# Side-chain changes in an antibody Fv against a cyclophilin TM1367-like protein

The target was a bacterial cyclophilin TM1367-like domain-containing protein: MAPRLRLRIGEVEAVVELNETETARALYESAPFESVAETWGDEVYFSTPVSKGLEEGHAKEVVELGEVGYWPPGRAMCLFFGPTPVSGPGEIRPASAVTIVGRLVTDPEELRKVKDGDPIKVEREEG

The starting Fv, with its heavy chain (HC) and light chain (LC) each numbered sequentially: VH: QVQLVQSGAEVKKPGASVKVSCKAFGYTLKKGNIHWVRQAPGQGLEWVGWINLRSGTPNYAQKFQGRVTMTRDTSISTAYMELSRLRSDDTAVYYCARDYQKDMGEQIWGQGTMVTVSS VL: DIQMTQSPSSVSASVGDRVTIACRASESIWDALNWYQQRPGKAPQLLIYAAKRLRSGVPSRFSGSGSGTDFTLTINSLQPEDFATYYCQQLNEPPLTFGGGTKLEIK

In silico complex, binder last:
Amino acid sequence: MAPRLRLRIGEVEAVVELNETETARALYESAPFESVAETWGDEVYFSTPVSKGLEEGHAKEVVELGEVGYWPPGRAMCLFFGPTPVSGPGEIRPASAVTIVGRLVTDPEELRKVKDGDPIKVEREEG
Amino acid sequence: QVQLVQSGAEVKKPGASVKVSCKAFGYTLKKGNIHWVRQAPGQGLEWVGWINLRSGTPNYAQKFQGRVTMTRDTSISTAYMELSRLRSDDTAVYYCARDYQKDMGEQIWGQGTMVTVSS
Amino acid sequence: DIQMTQSPSSVSASVGDRVTIACRASESIWDALNWYQQRPGKAPQLLIYAAKRLRSGVPSRFSGSGSGTDFTLTINSLQPEDFATYYCQQLNEPPLTFGGGTKLEIK
């Protein structure tokens, strides 16, 4: 059973299935916590209690739809649901490299409903 | 035009505290982080910590943990850094700098605040 | 803590010269590196972010390169206004440490 986080972002709920990275483990162990959503093109991101650098073997400069990243410059979880302002044609590009920590179980298009400034509650999902 | 204006120079005795303010003007968004960076006379730059403007969550360099407090008051667009139990080696210019997170090329620095700690 | 080592600590050069400044991280920071210019008596100013992306308004004679642990700032055709101290900073993991600086002096 892969660990999961439930995100309550304003009126949107999203579920993230975490991978086996140390960064993903740290994020899971830091829950519950609250934060504030920010939007950047088709990306929702928010600061976290986790302070880690990029994890070797798991960092990407271009990501796939529905991947979830950890962005060290902002100590942030990043939810990718489409192109960002620095994406080229057909790619989804973070502002700088992220550690891939998991994937959205929830349809990524649901995140389009998130508004900049929405409150976020992050909780461990009961298994 | 967005700019950061810091409070004036301070002279303090060892053991005292100082609170430096950093006020934003031309500010239309409540995003980003405020970093605090210091520079002792004739020396390089040293990161003290930062505070996320939206969440109010700070992060401090371990060296300052327990002595520094970073806060912000969004109603007056002002960030603060308070450093306690001052020592002579805390003598430095203290800068605030604002980043805009994912817009990584956007960054604004305050003019600096000289804090002198002497007996 | 990630240590950032700059070299040289100072360099003398003439207007028109090409100057390179190195910055080395004690562990991989990928592309999480900024370069700053600090003129005497002034606050630092961002020149380059994400190792090689030039801030809007910075002259094209400035460039950054590298990833991982080894980074270089290059100034092509040095100008009188480039007299300053240059710092690198890693943004991979707090504390967000700076290099020791490189003072560029005009011959």

Nothing was measured in a lab, so every structure and every effect described here is a computed prediction.

1. The HC R54L variant, changed in CDR-H2, was predicted to keep about the affinity of its parent, the starting Fv. The arginine had lain against target V36 and E38, hydrogen-bonded to the backbone of A37 and formed a salt bridge with D116. Leucine can make neither polar interaction and rested against target S35 and V36 instead. Elsewhere, the HC T57 backbone gained a hydrogen bond to target R75 and LC R53 reached target V86 and A95, while CDR-H3 lost contacts with target W40 and S96. These gains and losses may have cancelled out. The parent was kept.

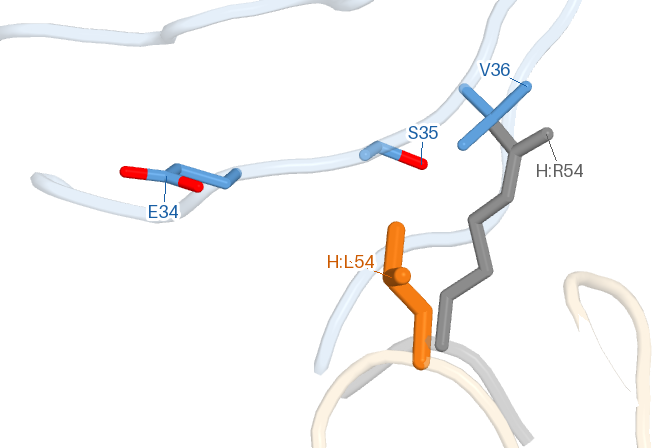
HC R54L near target E34, S35 and V36, with the old binder laid onto the new pose, the old side chain in gray, the new one in orange and target residues in blue. Each close-up shows one of several predicted models, with close polar atoms joined by dashes; only those that persist from model to model count as bonds in the text.

2. Predicted binding after LC W30M and LC D31Y, made together in CDR-L1, deteriorated sharply. In the parent, the tryptophan covered target L54, E56 and A59, and the aspartate sat close to the similarly charged target E61. Removing that repulsion might have seemed helpful, but the variant could not be placed reliably on the target, so there were no new contacts to interpret. Neither change could be blamed individually, and both were dropped.

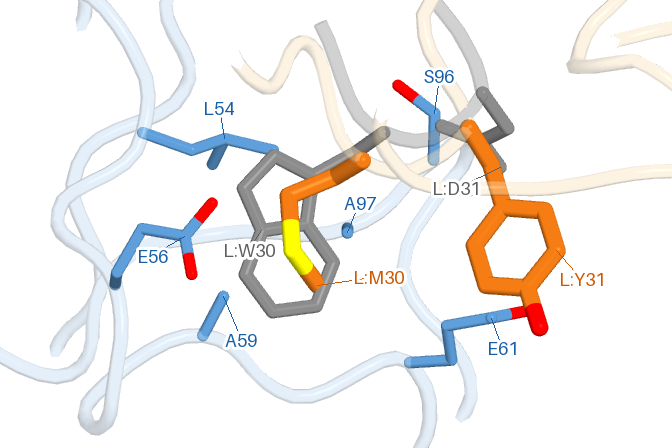
LC W30M and LC D31Y, shown with target L54, E56, A59, E61, S96 and A97.

3. Following LC E93D in CDR-L3, the modelled complex showed essentially unchanged binding. Glutamate and aspartate both lay against target G53. The change shortened the side chain by a methylene and preserved its charge, and this contact apparently did not need the extra reach. The parent kept its glutamate.

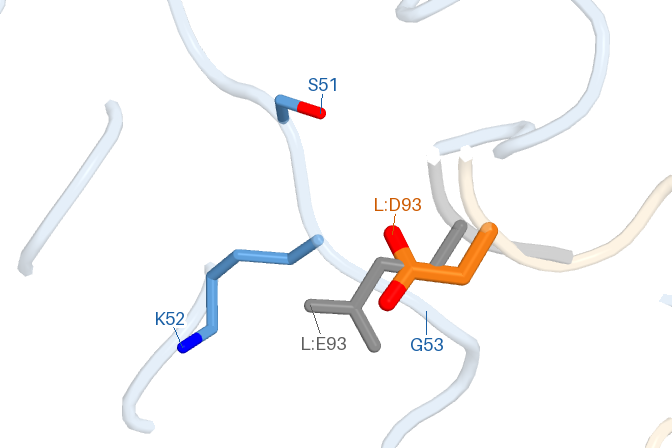
LC E93D beside target S51, K52 and G53.

4. After LC N92V, also in CDR-L3, the predicted affinity was lower. The asparagine had rested against target G53 and hydrogen-bonded to the backbone of L54. Valine only grazed target G53 and P72, and neighbouring LC E93 lost its own contact with target G53, although LC R53 picked up target V86. An exposed loop backbone offers polar groups that valine's side chain cannot pair with, so the missing hydrogen bond and looser fit were plausible causes. The change was discarded.

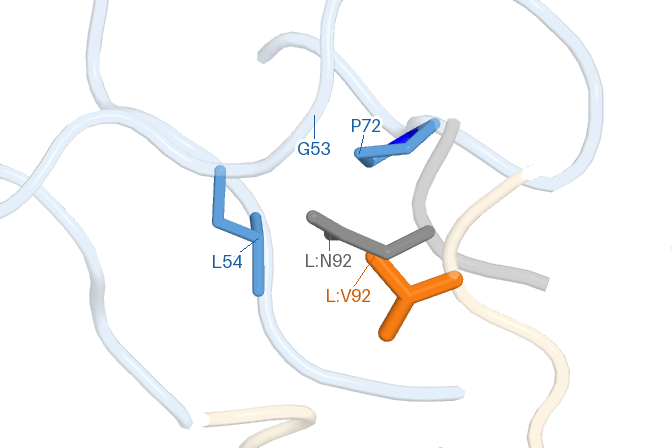
LC N92V with target G53, L54 and P72.

5. The HC S55G variant, in CDR-H2, was expected to bind about as well as the parent. Serine had only brushed target S47, and glycine made no consistent contact with the target. This suggested that the small hydroxyl side chain had been contributing little, leaving little to lose. The parent stayed as it was.

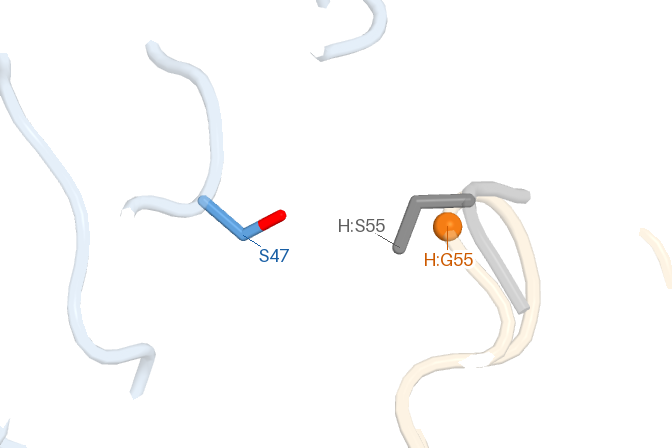
HC S55G near target S47.

6. Computed binding after LC P94F in CDR-L3 improved greatly. Proline had made only glancing contact with target S51, whereas phenylalanine lay against target R75. LC L91 also came into contact with target P73, while HC W50 lost that same proline and HC Q101 lost target W71. An aromatic ring offers a broad face to arginine's long chain and flat guanidinium group, which probably explained much of the gain. Removing the proline may also have let the loop settle differently. This variant became the parent.

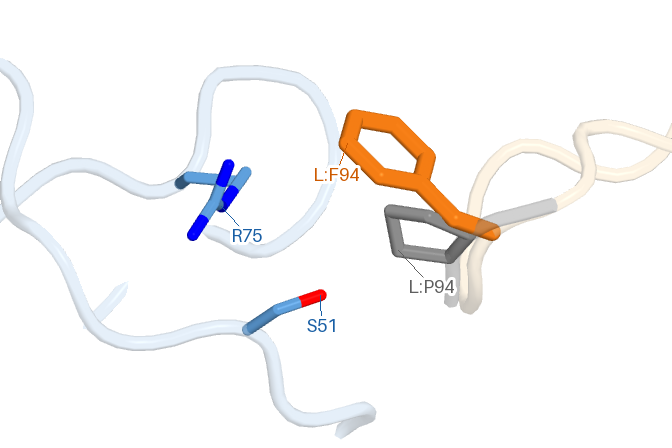
LC P94F with target S51 and R75.

7. Following HC K31F in CDR-H1, the complex showed severely impaired binding in the prediction. In this parent the lysine only skimmed target E38 and D116, although it had formed a salt bridge with D116 in the starting model. Phenylalanine leaned against target E38, and HC M104 lost contact with target A95. The likely problem was exchanging a positive charge for a nonpolar ring beside an acidic patch, but the modest contact differences did not fully explain so large a drop. Lysine was retained.

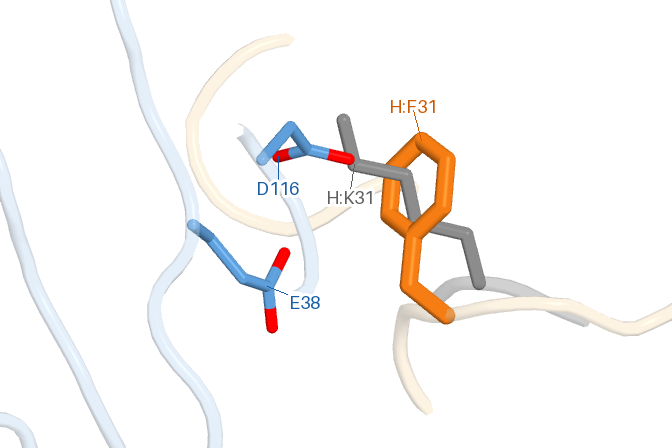
HC K31F beside target E38 and D116.

8. After HC K102I in CDR-H3, the modelled affinity was far lower. The lysine had run among target W40, Y45, W71 and A95, with its amine forming a salt bridge to E43. Isoleucine still touched the aromatic residues and the alanine but could not pair with the glutamate. HC M104 also lost its contacts with target W71 and A95. Hydrophobic contact alone seemed insufficient in this pocket, where lysine supplied both a hydrocarbon stem for the walls and a charge for the acid. The change was rejected.

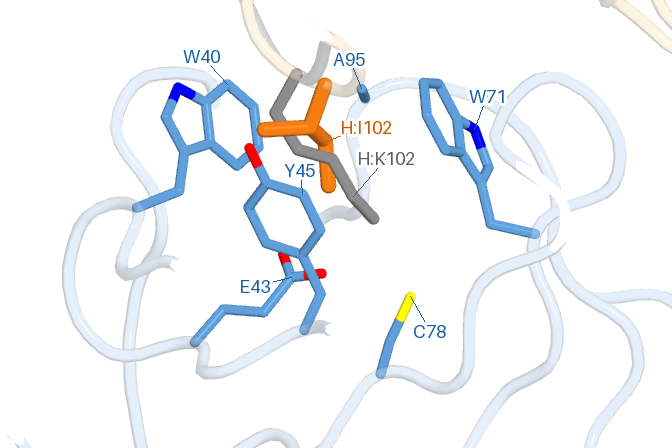
HC K102I among target W40, E43, Y45, W71, C78 and A95.

9. The HC K102R variant was predicted to lose a great deal of affinity. Arginine preserved the contacts with target W40, Y45, W71 and A95, and even the salt bridge to E43. The differences lay in its neighbours: HC Q101 lost its hydrogen bond to target E38 while gaining contact with target W71, HC D103 lost its hydrogen bond to target W40, and HC M104 left target A95. The larger guanidinium group may have fitted only at the expense of the surrounding loop. Together with the isoleucine result, this suggested that both lysine's shape and its charge mattered. Lysine stayed.

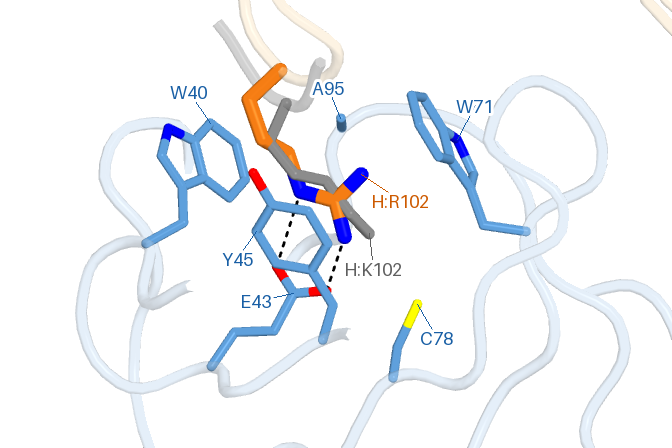
HC K102R among target W40, E43, Y45, W71, C78 and A95.

10. Predicted binding after LC A32L in CDR-L1 improved. Alanine had made no lasting contact with the target, while leucine reached target L54, P72 and P73. Those side chains form a nonpolar patch well suited to an aliphatic partner. Since no other contacts were gained or lost, the simplest reading was that leucine filled unused space without disturbing its neighbours. The change was carried forward alongside LC P94F.

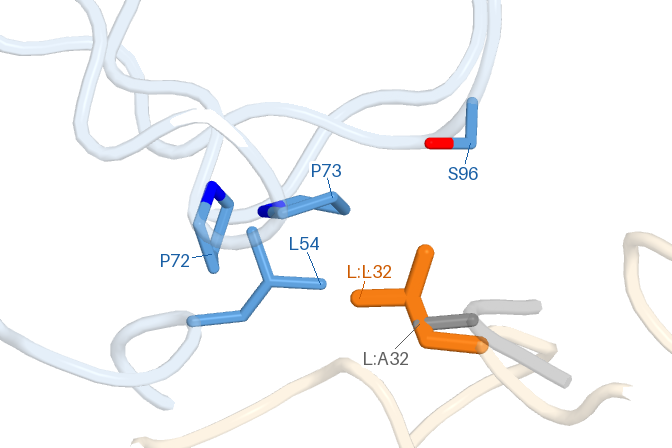
LC A32L with target L54, P72, P73 and S96.

11. Following LC W30Y in CDR-L1 and LC N92R in CDR-L3, the modelled complex showed impaired binding. Tryptophan had covered target L54, E55, E56 and A59. Tyrosine touched target L54, A59 and A97 and hydrogen-bonded to E56. Arginine gave up the asparagine's contact with target G53 but still bonded to the L54 backbone, lay against that residue and added a salt bridge to E56. HC K31 gained a salt bridge to target E38 and HC K102 fitted more closely against target E43, while HC W50 lost target G74. These contacts looked favorable on balance and did not explain the decline. Neither change was kept.

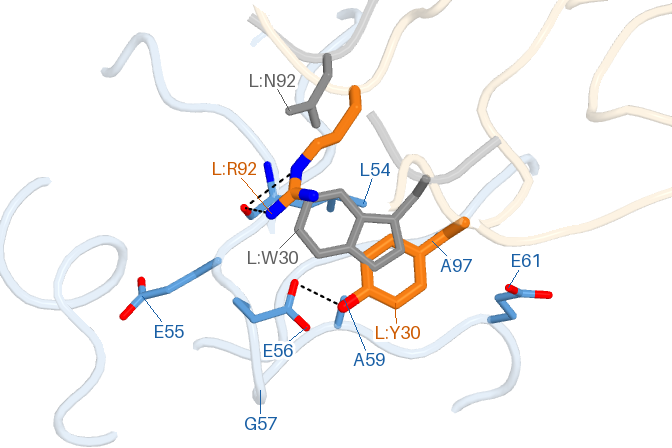
LC W30Y and LC N92R near target L54, E55, E56, A59 and A97.

12. After LC W30Y alone, the computed affinity was about the same as the parent's. Tyrosine retained the tryptophan's contacts with target L54 and A59 and replaced its packing against E55 and E56 with a hydrogen bond to the E56 backbone. Because the smaller ring was tolerated, the previous loss probably came from LC N92R, either by itself or in combination with the tyrosine. The parent was unchanged.

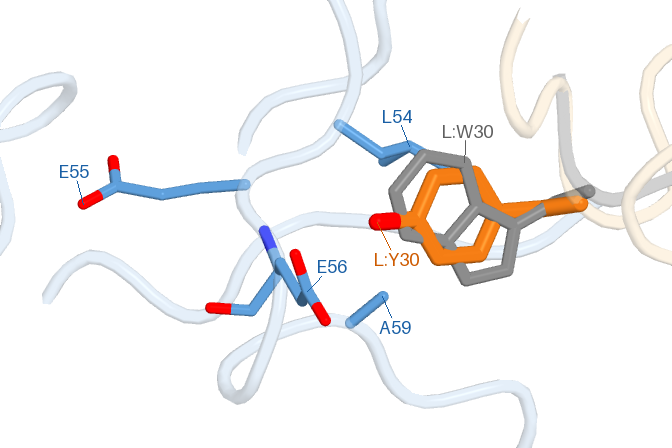
LC W30Y with target L54, E55, E56 and A59.

13. The variant combining HC S55L in CDR-H2 with LC W30V in CDR-L1 was predicted to gain affinity. Serine had scarcely reached target V36 and S47, whereas leucine settled against target S35. Valine kept the tryptophan's contact with target L54, gave up E55, E56 and A59, and added A97. Nearby, LC D31 now touched target S96 and hydrogen-bonded to the A97 backbone, and HC N52 gained a hydrogen bond to target S47. A smaller residue may have let CDR-L1 approach more closely while leucine extended the CDR-H2 surface, but neither change was tested alone, so the credit could not be divided. Both entered the parent.

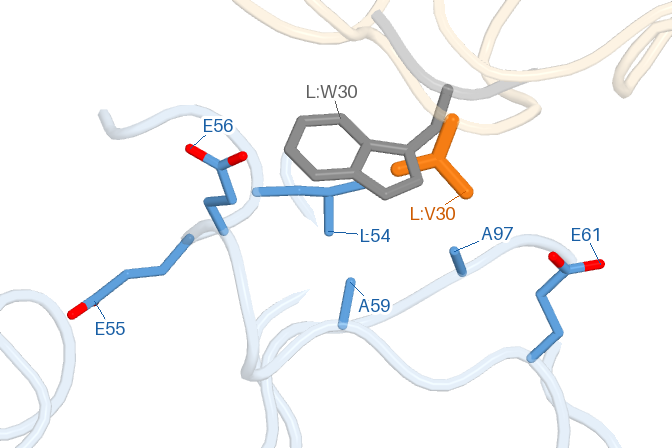
LC W30V with target L54, E55, E56, A59, E61 and A97.

14. Modelled binding after HC N59E in CDR-H2 remained comparable. Asparagine had been in only marginal contact with target R75, and glutamate formed a salt bridge with it. LC D31 also gained packing against target A97. An ion pair near solvent often repays little more than the cost of stripping water from its charges, which may be why this one brought no clear benefit. It was not carried forward.

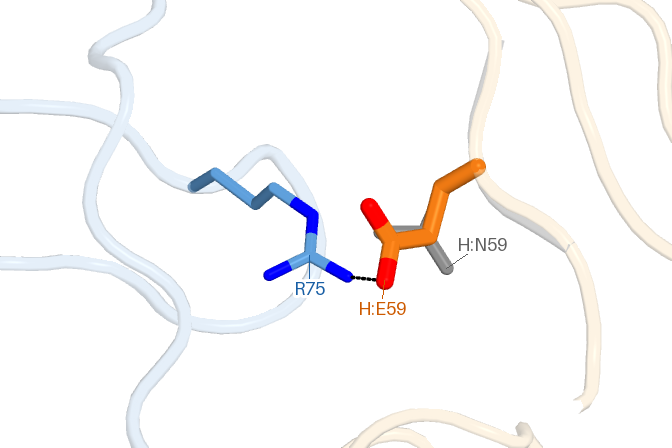
HC N59E beside target R75.

15. Following HC K31R in CDR-H1 and HC L55I in CDR-H2, the complex showed little difference in predicted binding. Arginine formed a salt bridge with target E38 in place of the lysine's bridge to D116. Isoleucine kept the leucine's contact with target S35 and added V36. In the other chain, LC V30 gained contact with target E61 and LC D31 with target A97. Both changes preserved the character of the side chain and seemed to offer an equivalent fit, although opposing effects could not be excluded. The parent was retained.

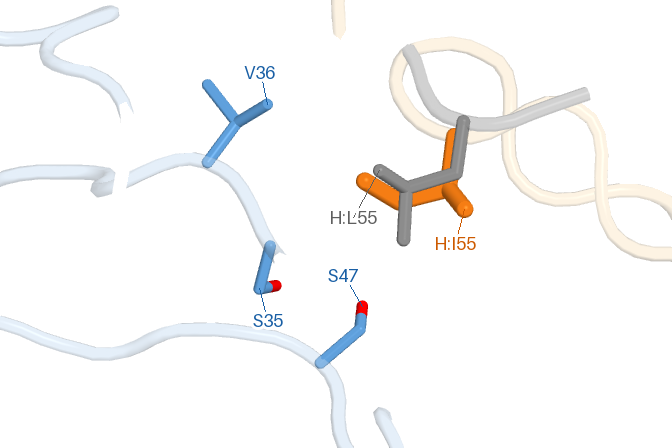
HC L55I near target S35, V36 and S47.

16. After LC V30I in CDR-L1, the expected affinity was about the same. Valine had touched target L54 and A97, while isoleucine touched only L54. Contact with that target leucine was shared by tryptophan, tyrosine, valine and isoleucine at this position, so it may have been the part that counted. The extra carbon offered no evident advantage, and valine stayed.

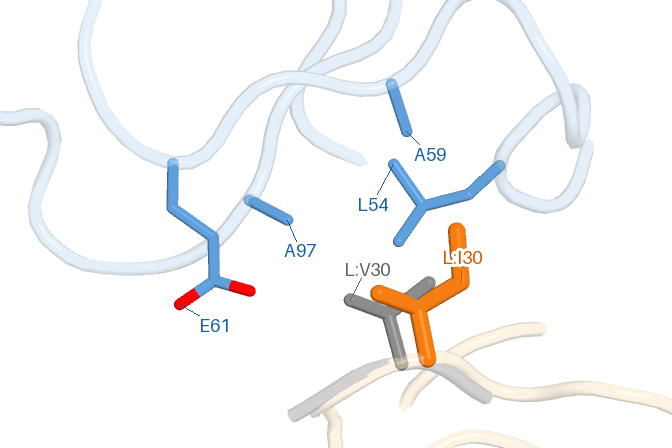
LC V30I with target L54, A59, E61 and A97.

17. The variant with HC Q101G in CDR-H3 and LC L32A in CDR-L1 was predicted to roughly match the parent's affinity. Glutamine had hydrogen-bonded to target E38 and lain against Y45, whereas glycine merely grazed Y45 and W71. Alanine gave up the leucine's contacts with target L54, P72 and P73. HC K31 also lost its salt bridge to target D116, and HC R54 its bond to the target A37 backbone. In return, HC W50 and HC M104 reached target P73, and the HC K102 backbone hydrogen-bonded to target Y45. Glycine may have allowed a rearrangement that offset the loss of a previously helpful leucine, but the paired changes could not establish that. Neither was adopted.

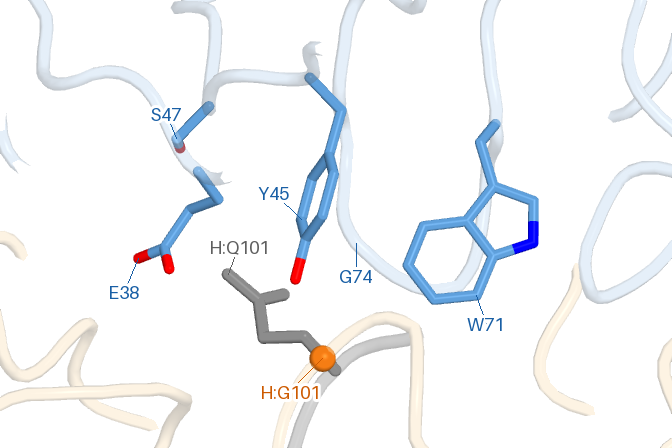
HC Q101G with target E38, Y45, S47, W71 and G74.

The best design overall was variant 13, which carried HC S55L, LC W30V, LC A32L and LC P94F. It was predicted to bind far better than the starting Fv, and its interface was modelled with confidence.

Its sequence: VH: QVQLVQSGAEVKKPGASVKVSCKAFGYTLKKGNIHWVRQAPGQGLEWVGWINLRLGTPNYAQKFQGRVTMTRDTSISTAYMELSRLRSDDTAVYYCARDYQKDMGEQIWGQGTMVTVSS VL: DIQMTQSPSSVSASVGDRVTIACRASESIVDLLNWYQQRPGKAPQLLIYAAKRLRSGVPSRFSGSGSGTDFTLTINSLQPEDFATYYCQQLNEFPLTFGGGTKLEIK

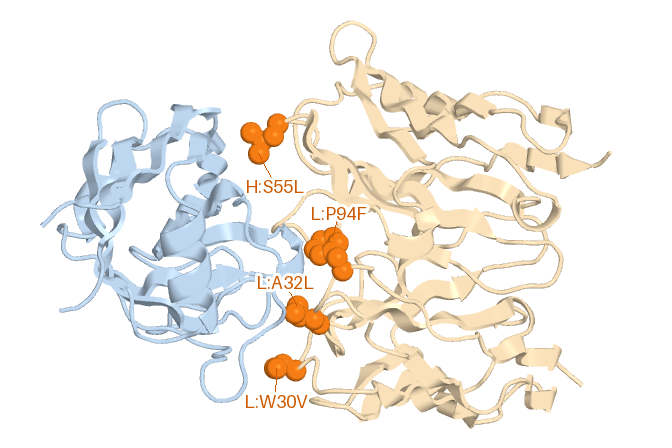
The whole final complex, with the target in pale blue, the binder in pale orange and the side chains that differ from the start as orange spheres.

For this target, the predictions favored an interface built around lysine at HC 102, with its stem among target W40, Y45 and W71 and its charge paired with E43. HC D103 and HC M104 supported it from the same loop, while HC Q101 appeared replaceable in at least one setting. A positive residue at HC 31 suited the acidic patch of target E38 and D116. HC R54 engaged that patch too, although leucine was tolerated in its place.

The clearest predicted gains came from placing nonpolar side chains where the binder had made little contact: an aromatic ring at LC 94 against target R75, and leucine at LC 32 against target L54, P72 and P73. An aliphatic residue at HC 55 and a compact hydrophobic one at LC 30 were favored as a pair. At LC 92, the preferred residue was asparagine, which both touched target G53 and bonded to the L54 backbone.

The predictions argued against isoleucine or even arginine at HC 102, phenylalanine at HC 31, valine and probably arginine at LC 92, and the combination of LC W30M with LC D31Y. Added salt bridges to target R75 or E56 came with no predicted gain. Overall, the models favored keeping the key lysine and asparagine while improving the nonpolar fit around them.